A nanobody that binds across exposed β-strands faces a mixed chemical problem: it has to cover greasy side chains while accommodating the charges and backbone groups beside them. The site on ferrous iron transport protein A from Clostridia posed this problem, with aliphatic and aromatic residues lying among aspartates and an arginine.

Target sequence: MVTNTVFSKYNDTVYIRAKERTALEHKKSLAFLPVGEKARVLSVENEGNMKRRLQDLGVIRDTEIGCVLDSISGDIKVYMIRGAYIAIRKSDAEQILLK

Starting nanobody: QVQLVESGGGLVQAGGSLRLSCAASGSLSNFDMLGWYRQAPGKQRELVAAIMDDGATAYADSVKGRFTLSRDNAKNTVYLQMNSLKPEDTAVYYCNVQQGGEYWGQGTQVTVSS

Here is the predicted structure of the unmutated complex.
């Protein structure tokens, strides 16, 4: 077991990330929006090229998104976003937080 | 540009089956989504089933378990197998593809009698 002295800077980083992760886990994500329901985007936590692509599709704070179709496998859903139907994988939709 | 032609509609008894076809001019490659929509008299057009270019499929709750999408790449055709049909499935069915633009077929009538 590593002592507090060795982990002081490391412990601060772990504490901050755990706190951020706990707050994220208390929020709804788009991946769990049931078919036929609508919600507004709180934040888009996706990173890099995926975040850019989602923003280009209009997936940004306050955008209303409706869930329209669900897959049998559970790996993809189709949403209504700003008048267009957009397929989003569950792994990507899990990073899109809802109000 | 893509041109879509639906076929396979008709009159069928409740509990019966129909297979709709959406045949495309040219190759159906690198499309964003191909969807089947339906519009009953006096109702808004609704998306009921979709297939992605990688083959993933998704369905509305009202048809899940009864409708199945499949694709024949050699024929540039997507099929909608409709089983256990109900009178409420009566509608004009439209094929739509998003591939560098949005393209619609002319529609095919499905009538399910009780």
């Amino acid at each position: 077991m590593v002592t507090n002295t060795v982990f002081s800077k490391y412990n601060d980083t772990v504490y901050i990330r755990a706190k951020e992760r706990t707050a994220l886990e208390h929020k709804k994500s788009l991946a769990f929006l049931p078919v036929g329901e609508k919600a507004r985007v709180l934040s888009v936590e996706n990173e890099g090229n995926m975040k850019r692509r989602l923003q280009d599709l209009g997936v940004i704070r306050d955008t209303e998104i409706g869930c329209v179709l669900d897959s049998i496998s559970g790996d993809i859903k189709v949403y209504m976003i700003r008048g267009a139907y957009i397929a989003i994988r569950k792994s990507d939709a899990e990073q899109i937080l809802l109000k | 540009q893509v041109q879509l032609v639906e076929s396979g509609g008709g009159l069928v008894q409740a509990g019966g089956s129909l297979r709709l076809s959406c045949a495309a001019s040219g190759s159906l490659s690198n499309f964003d989504m191909l969807g089947w929509y339906r519009q009953a008299p006096g109702k808004q057009r609704e998306l009921v089933a979709a297939i992605m270019d990688d083959g993933a499929t998704a369905y509305a709750d009202s048809v899940k378990g009864r409708f199945t999408l499949s694709r024949d790449n050699a024929k540039n055709t997507v099929y909608l197998q409709m089983n256990s049909l109900k009178p409420e499935d009566t509608a004009v069915y439209y094929c739509n593809v998003q591939q560098g633009g949005e393209y619609w077929g002319q529609g095919t009538q499905v009538t399910v009698s009780s």

All structures and changes in binding were computed, and none was checked by experiment. Residues are numbered sequentially along each chain, without an antibody numbering scheme. Every swap was made in the binder, and each variant was compared with the reference, the best design up to that point.

The first variant combined M33I, M52A and T57S. Binder Met33, in CDR1, had rested on target Val78 and Tyr85. In CDR2, Met52 had covered target Ile76 and Ala87, while Thr57 grazed Ser71, Ile72 and Ile76. The combination was predicted to be strongly deleterious. No reliable pose emerged, perhaps because shortening both methionines left hydrophobic surface uncovered.

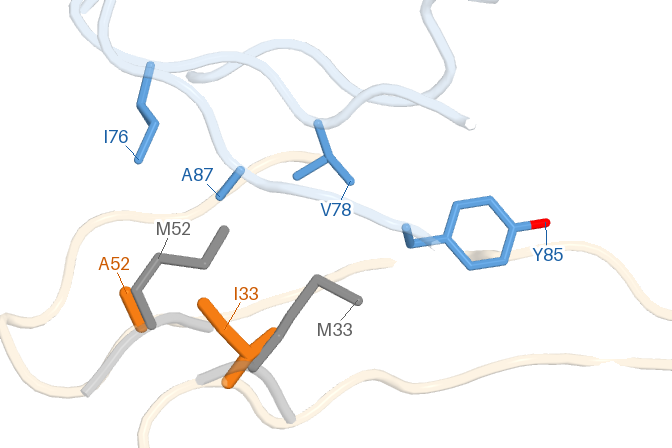
M33I and M52A overlaid on the reference pose near target Ile76, Val78, Tyr85 and Ala87, with old side chains gray, new ones orange and target residues blue. Here and below, any dashes link polar atoms that lie close in one sampled model; the description keeps to bonds found in a majority of the models.

Next, M52A was joined by A56S and T57K, altering three CDR2 residues that had all touched target Ile76. This variant was less likely to bind, by the model. Its placement was uncertain, but a smaller side chain and added polarity might suit an isoleucine neighbor poorly.

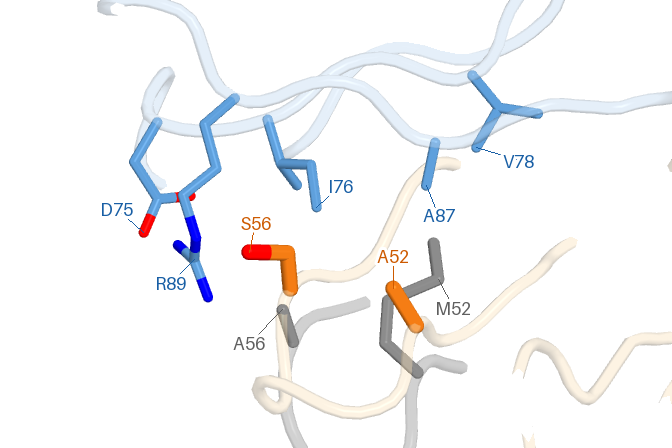
M52A and A56S overlaid on the reference pose near target Asp75, Ile76 and Ala87.

M52A alone then removed most of the side chain lying on target Ile76 and Ala87. The swap was expected to hurt. It yielded no dependable pose, and alanine probably lacked the reach to cover that patch.

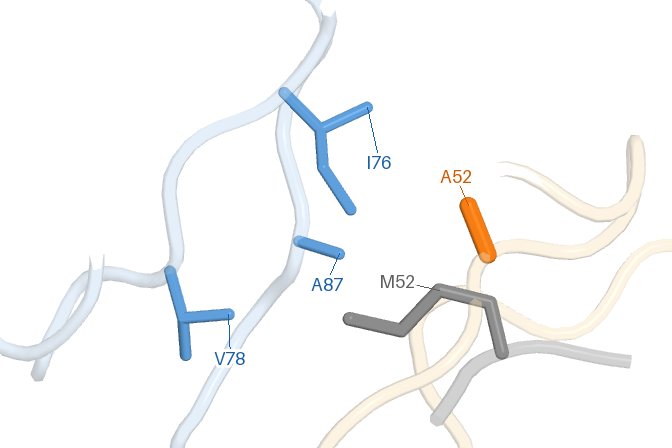
M52A beside target Ile76, Val78 and Ala87.

A50P, D54L and T57L came together in CDR2. Binder Ala50 had brushed target Leu69 and Val78, Asp54 had formed a salt bridge with target Arg89, and Thr57 had lain at the edge of the contact. The set was predicted to be deleterious. The complex could not be placed securely; leucine cannot pair with arginine's charge, and proline may have strained the binder's strand.

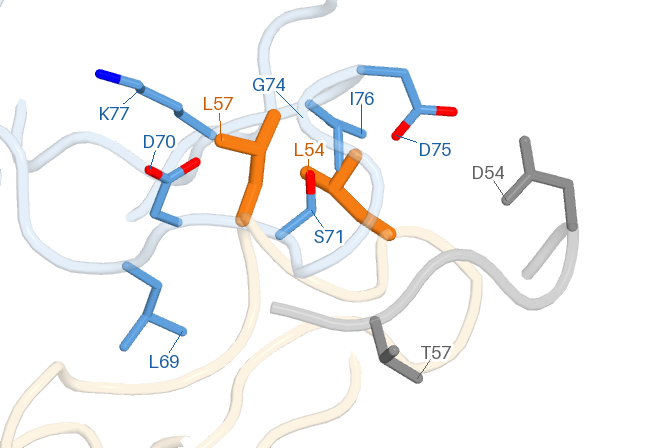
T57L and D54L overlaid on the reference pose near target Asp70, Ser71, Asp75 and Ile76.

Another variant carried M52L, D54L and Y59K. Besides the methionine on target Ile76 and the aspartate on Arg89, it replaced CDR2 Tyr59, which had leaned on target Ile72 and shared a backbone hydrogen bond with Asp70. By the model, binding became much less likely. With no trustworthy pose, the missing charge pair was only one possible cause.

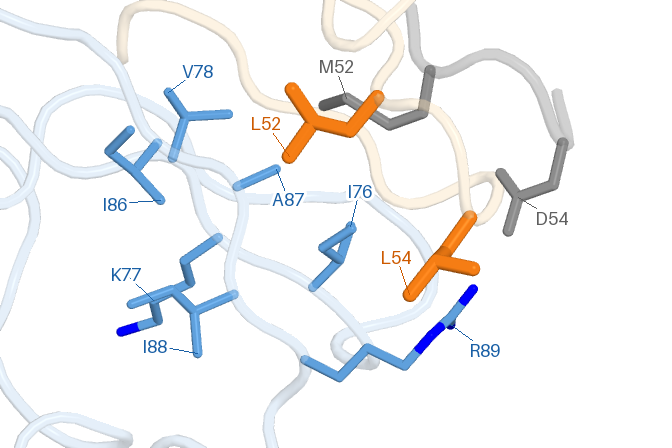
M52L and D54L overlaid on the reference pose near target Ile76, Ala87 and Arg89.

E102Q neutralized a CDR3 glutamate that had made no lasting contact with the target. It was predicted to be neutral, and the reference stayed. The glutamine made no steady contact either, suggesting that this charge mattered little.

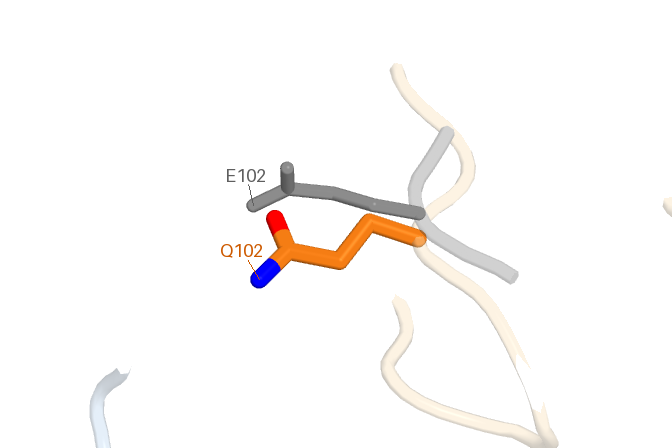
E102Q, with no target residue near enough to draw.

T57V exchanged a hydroxyl for a methyl on the binder residue skimming target Ser71, Ile72 and Ile76. This was expected to hurt badly. No convincing pose remained. Since valine and threonine are similar in shape, the hydroxyl seemed important, although the light contacts did not explain why.

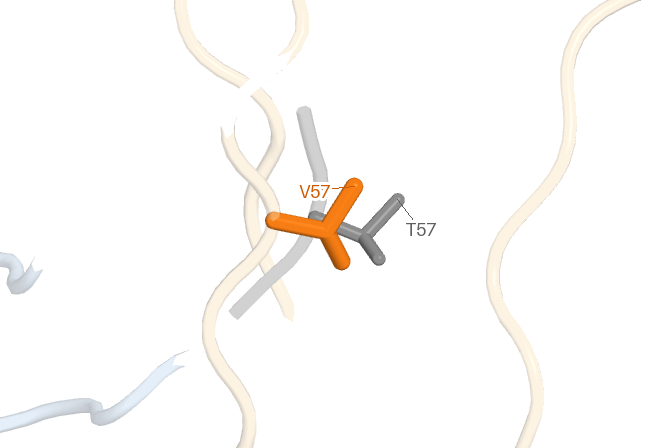
T57V overlaid on the reference pose, with no target residue near enough to draw.

M33W, D54E and Y59F changed the binder residues facing target Val78 and Tyr85, Arg89, and Asp70 and Ile72, respectively. The prediction was deleterious, and the pose was unresolved. Tryptophan may have been too bulky, or glutamate too long for the original salt bridge geometry.

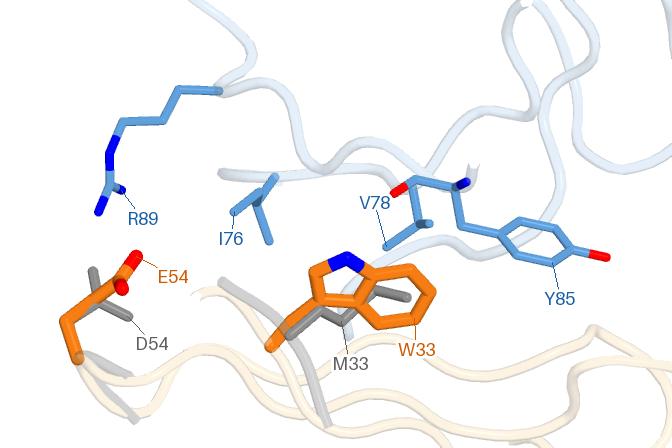
M33W and D54E overlaid on the reference pose near target Val78, Tyr85 and Arg89.

M33I and T57K were then combined with Q98N. Binder Met33 had lain against target Val78 and Tyr85, Thr57 had skirted Ile76, and CDR3 Gln98 had just reached Tyr85. The model rated this variant far less likely to bind and could not settle its position. Branching at 33 or losing the hydroxyl at 57 could have contributed.

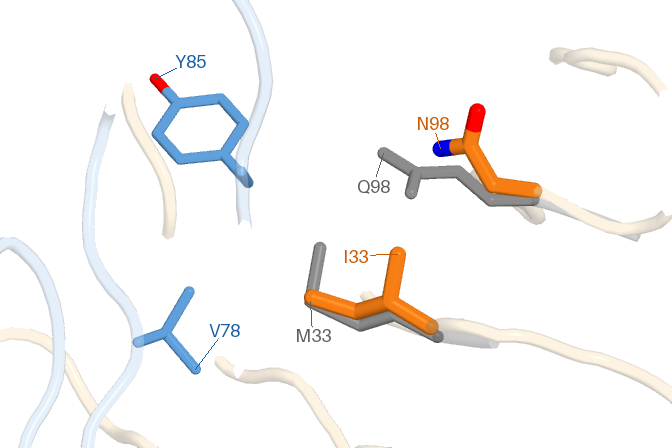
M33I and Q98N overlaid on the reference pose near target Val78 and Tyr85.

A58H, Y59K and Q98L followed. CDR2 Ala58 had nestled against target Leu69, Asp70 and Ser71, next to the backbone bond from Tyr59, while Gln98 grazed target Tyr85. Together the swaps were predicted to be highly deleterious. No firm pose was found; histidine plausibly crowded a place where the two backbones ran close.

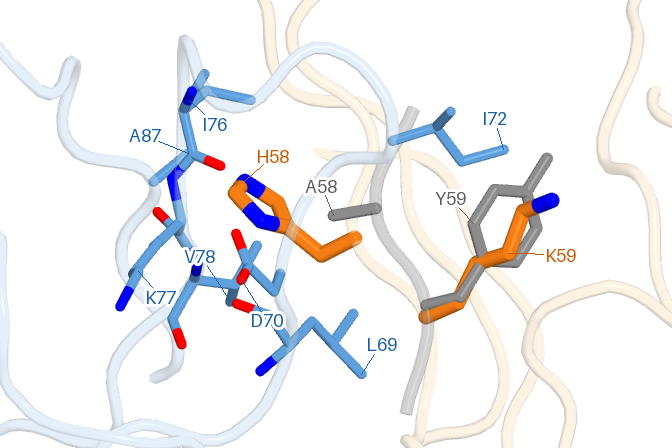
A58H and Y59K overlaid on the reference pose near target Leu69, Asp70, Ile72 and Ile76.

T57S alone removed a methyl from the threonine bordering target Ser71, Ile72 and Ile76. It was predicted to be strongly beneficial and became the reference. Ser57 still brushed Ser71 and Ile76, and binder framework Lys64 gained a hydrogen bond to the backbone of target Ser71. Keeping the hydroxyl with less bulk may have let the chains settle together. The first variant had also carried this swap, so its methionine replacements had apparently overridden any benefit.

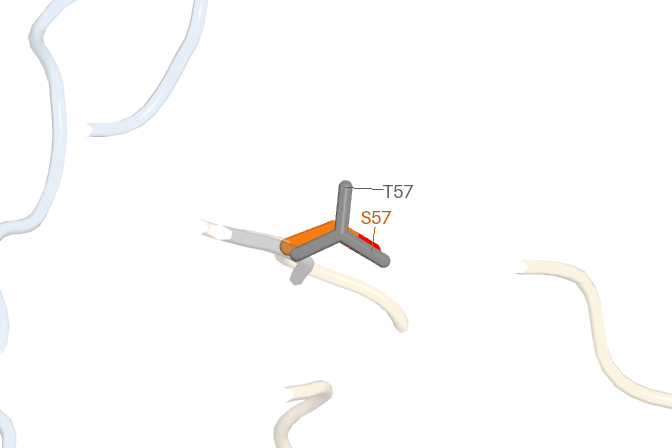
T57S, with no target residue near enough to draw.

On this background came M52Q, S57A and Y59F. Binder Met52 had covered target Ile76 and Ala87, Ser57 had lightly touched Ser71 and Ile76, and Tyr59 had bonded to the Asp70 backbone. The trio was expected to hurt greatly. All those contacts persisted, so they did not explain the result. A polar amide on a hydrophobic patch and the missing hydroxyl at 57 were both candidates.

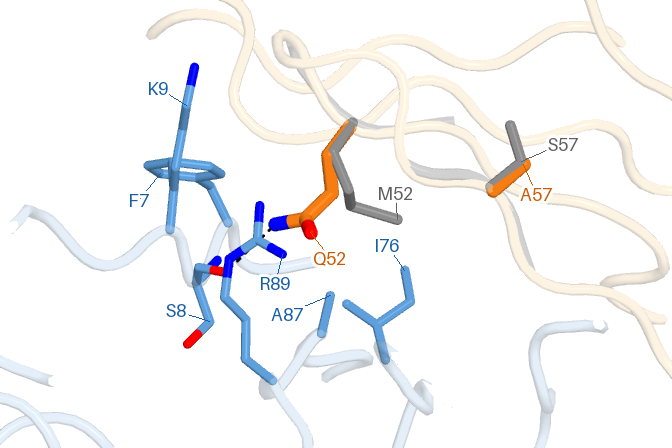
M52Q and S57A near target Ile76, Ala87 and Arg89, with the old binder overlaid on the new pose.

A50L, A56T and A58V enlarged three binder alanines, which had touched target Leu69 and Val78, Ile76, and Leu69 and Asp70, respectively. Binding was far less likely, by the model. No credible pose formed, possibly because branched side chains held the surfaces apart.

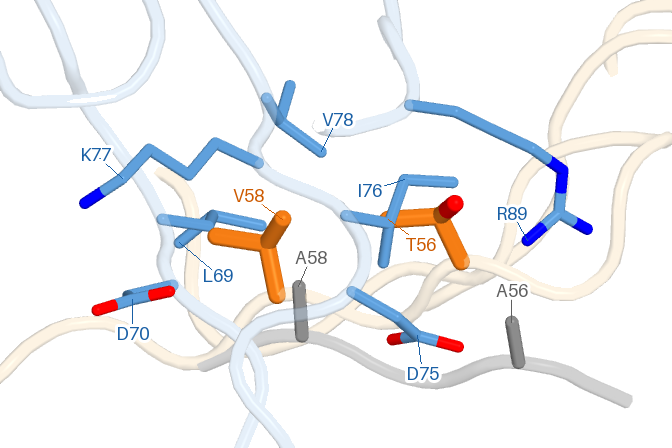
A58V and A56T overlaid on the reference pose near target Leu69, Asp70 and Ile76.

Y59F was next combined with Q98N and Q99S. Binder Tyr59 had held the backbone bond to target Asp70; in CDR3, Gln98 had grazed Tyr85 and Gln99 had no steady partner. This variant was expected to help and became the reference. Those contacts were unchanged, but binder Met52 now also lay against target Arg89, and Ala58 against Ile76. A subtle reseating seemed plausible, though no single swap could be credited.

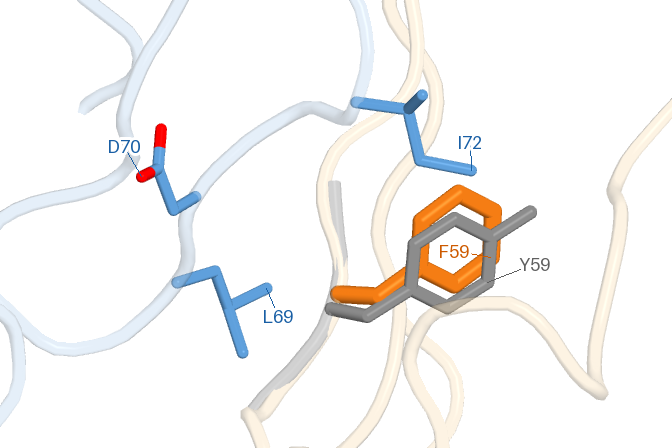
Y59F beside target Leu69, Asp70 and Ile72.

A50F, D54L and F59L altered the binder's light contact with target Leu69 and Val78, its salt bridge to Arg89, and the residue bonded to Asp70. The prediction was severely deleterious. The nanobody adopted a different pose, with Phe50 on target Leu69, Val78 and Tyr85, Leu54 on Ile72, and Leu59 scarcely reaching Tyr85. The new hydrophobic contacts apparently could not replace the lost salt bridge and backbone bond.

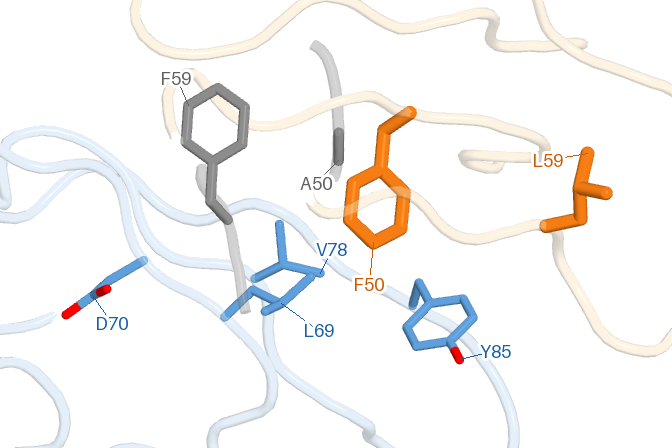
A50F and F59L near target Leu69, Asp70, Val78 and Tyr85.

N98Y put an aromatic ring where the binder's asparagine had brushed target Tyr85. It was expected to hurt substantially. Tyr98 found no steady partner, and the added contacts of binder Met52 with Arg89 and Ala58 with Ile76 disappeared. The ring may have disturbed the seating of the whole interface.

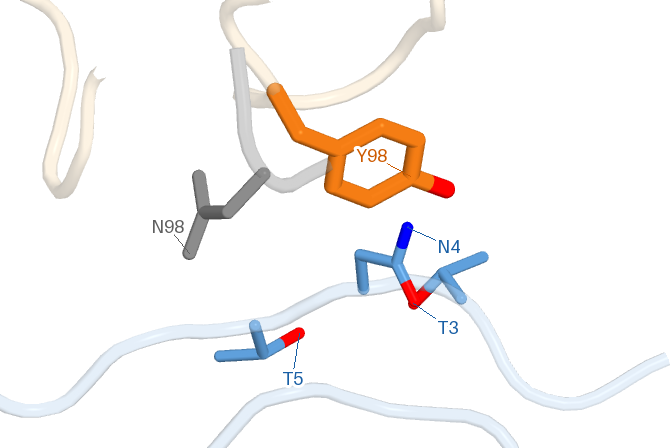
N98Y near target Thr3, Asn4 and Thr5, with the old binder overlaid on the new pose.

The best design therefore carried T57S, Y59F, Q98N and Q99S. By the model it was far more likely to bind than the starting nanobody, and its interface was predicted with confidence.

Final nanobody: QVQLVESGGGLVQAGGSLRLSCAASGSLSNFDMLGWYRQAPGKQRELVAAIMDDGASAFADSVKGRFTLSRDNAKNTVYLQMNSLKPEDTAVYYCNVNSGGEYWGQGTQVTVSS

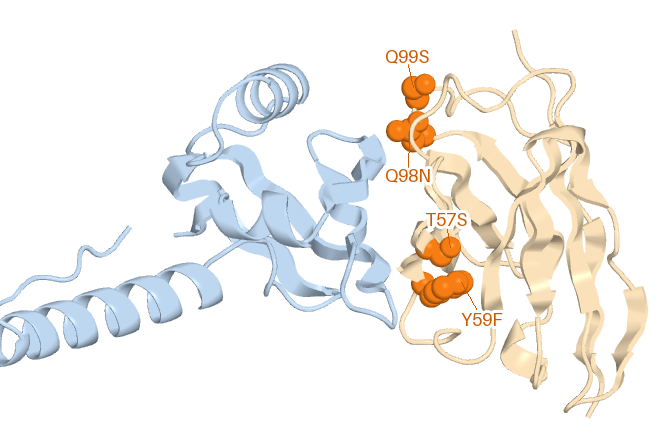
The final complex, with the target pale blue, the binder pale orange and side chains that differ from the start as orange spheres.

The predictions favored a hydrophobic center with polar anchors around it. Binder Met33, Tyr37 and Leu47 covered the target's Leu69, Val78 and Tyr85 patch, while the long side chain of Met52 spanned Ile76, Ala87 and Arg89. Binder Asp54 paired with target Arg89, and Phe59 bonded backbone to backbone with Asp70. Framework Lys64 added a salt bridge to target Asp70, a bond to the Ser71 backbone and contact with Ile72.

Single swaps gave the clearest predicted preferences: a small hydroxyl-bearing side chain at binder position 57, methionine over alanine at 52, and asparagine over tyrosine at 98. Combined swaps suggested, less firmly, keeping methionine at 33, aspartate at 54, an aromatic ring at 59 and alanines at 50, 56 and 58. The predictions disfavored adding bulk where the chains ran close, or trading polar anchors for more hydrophobic surface.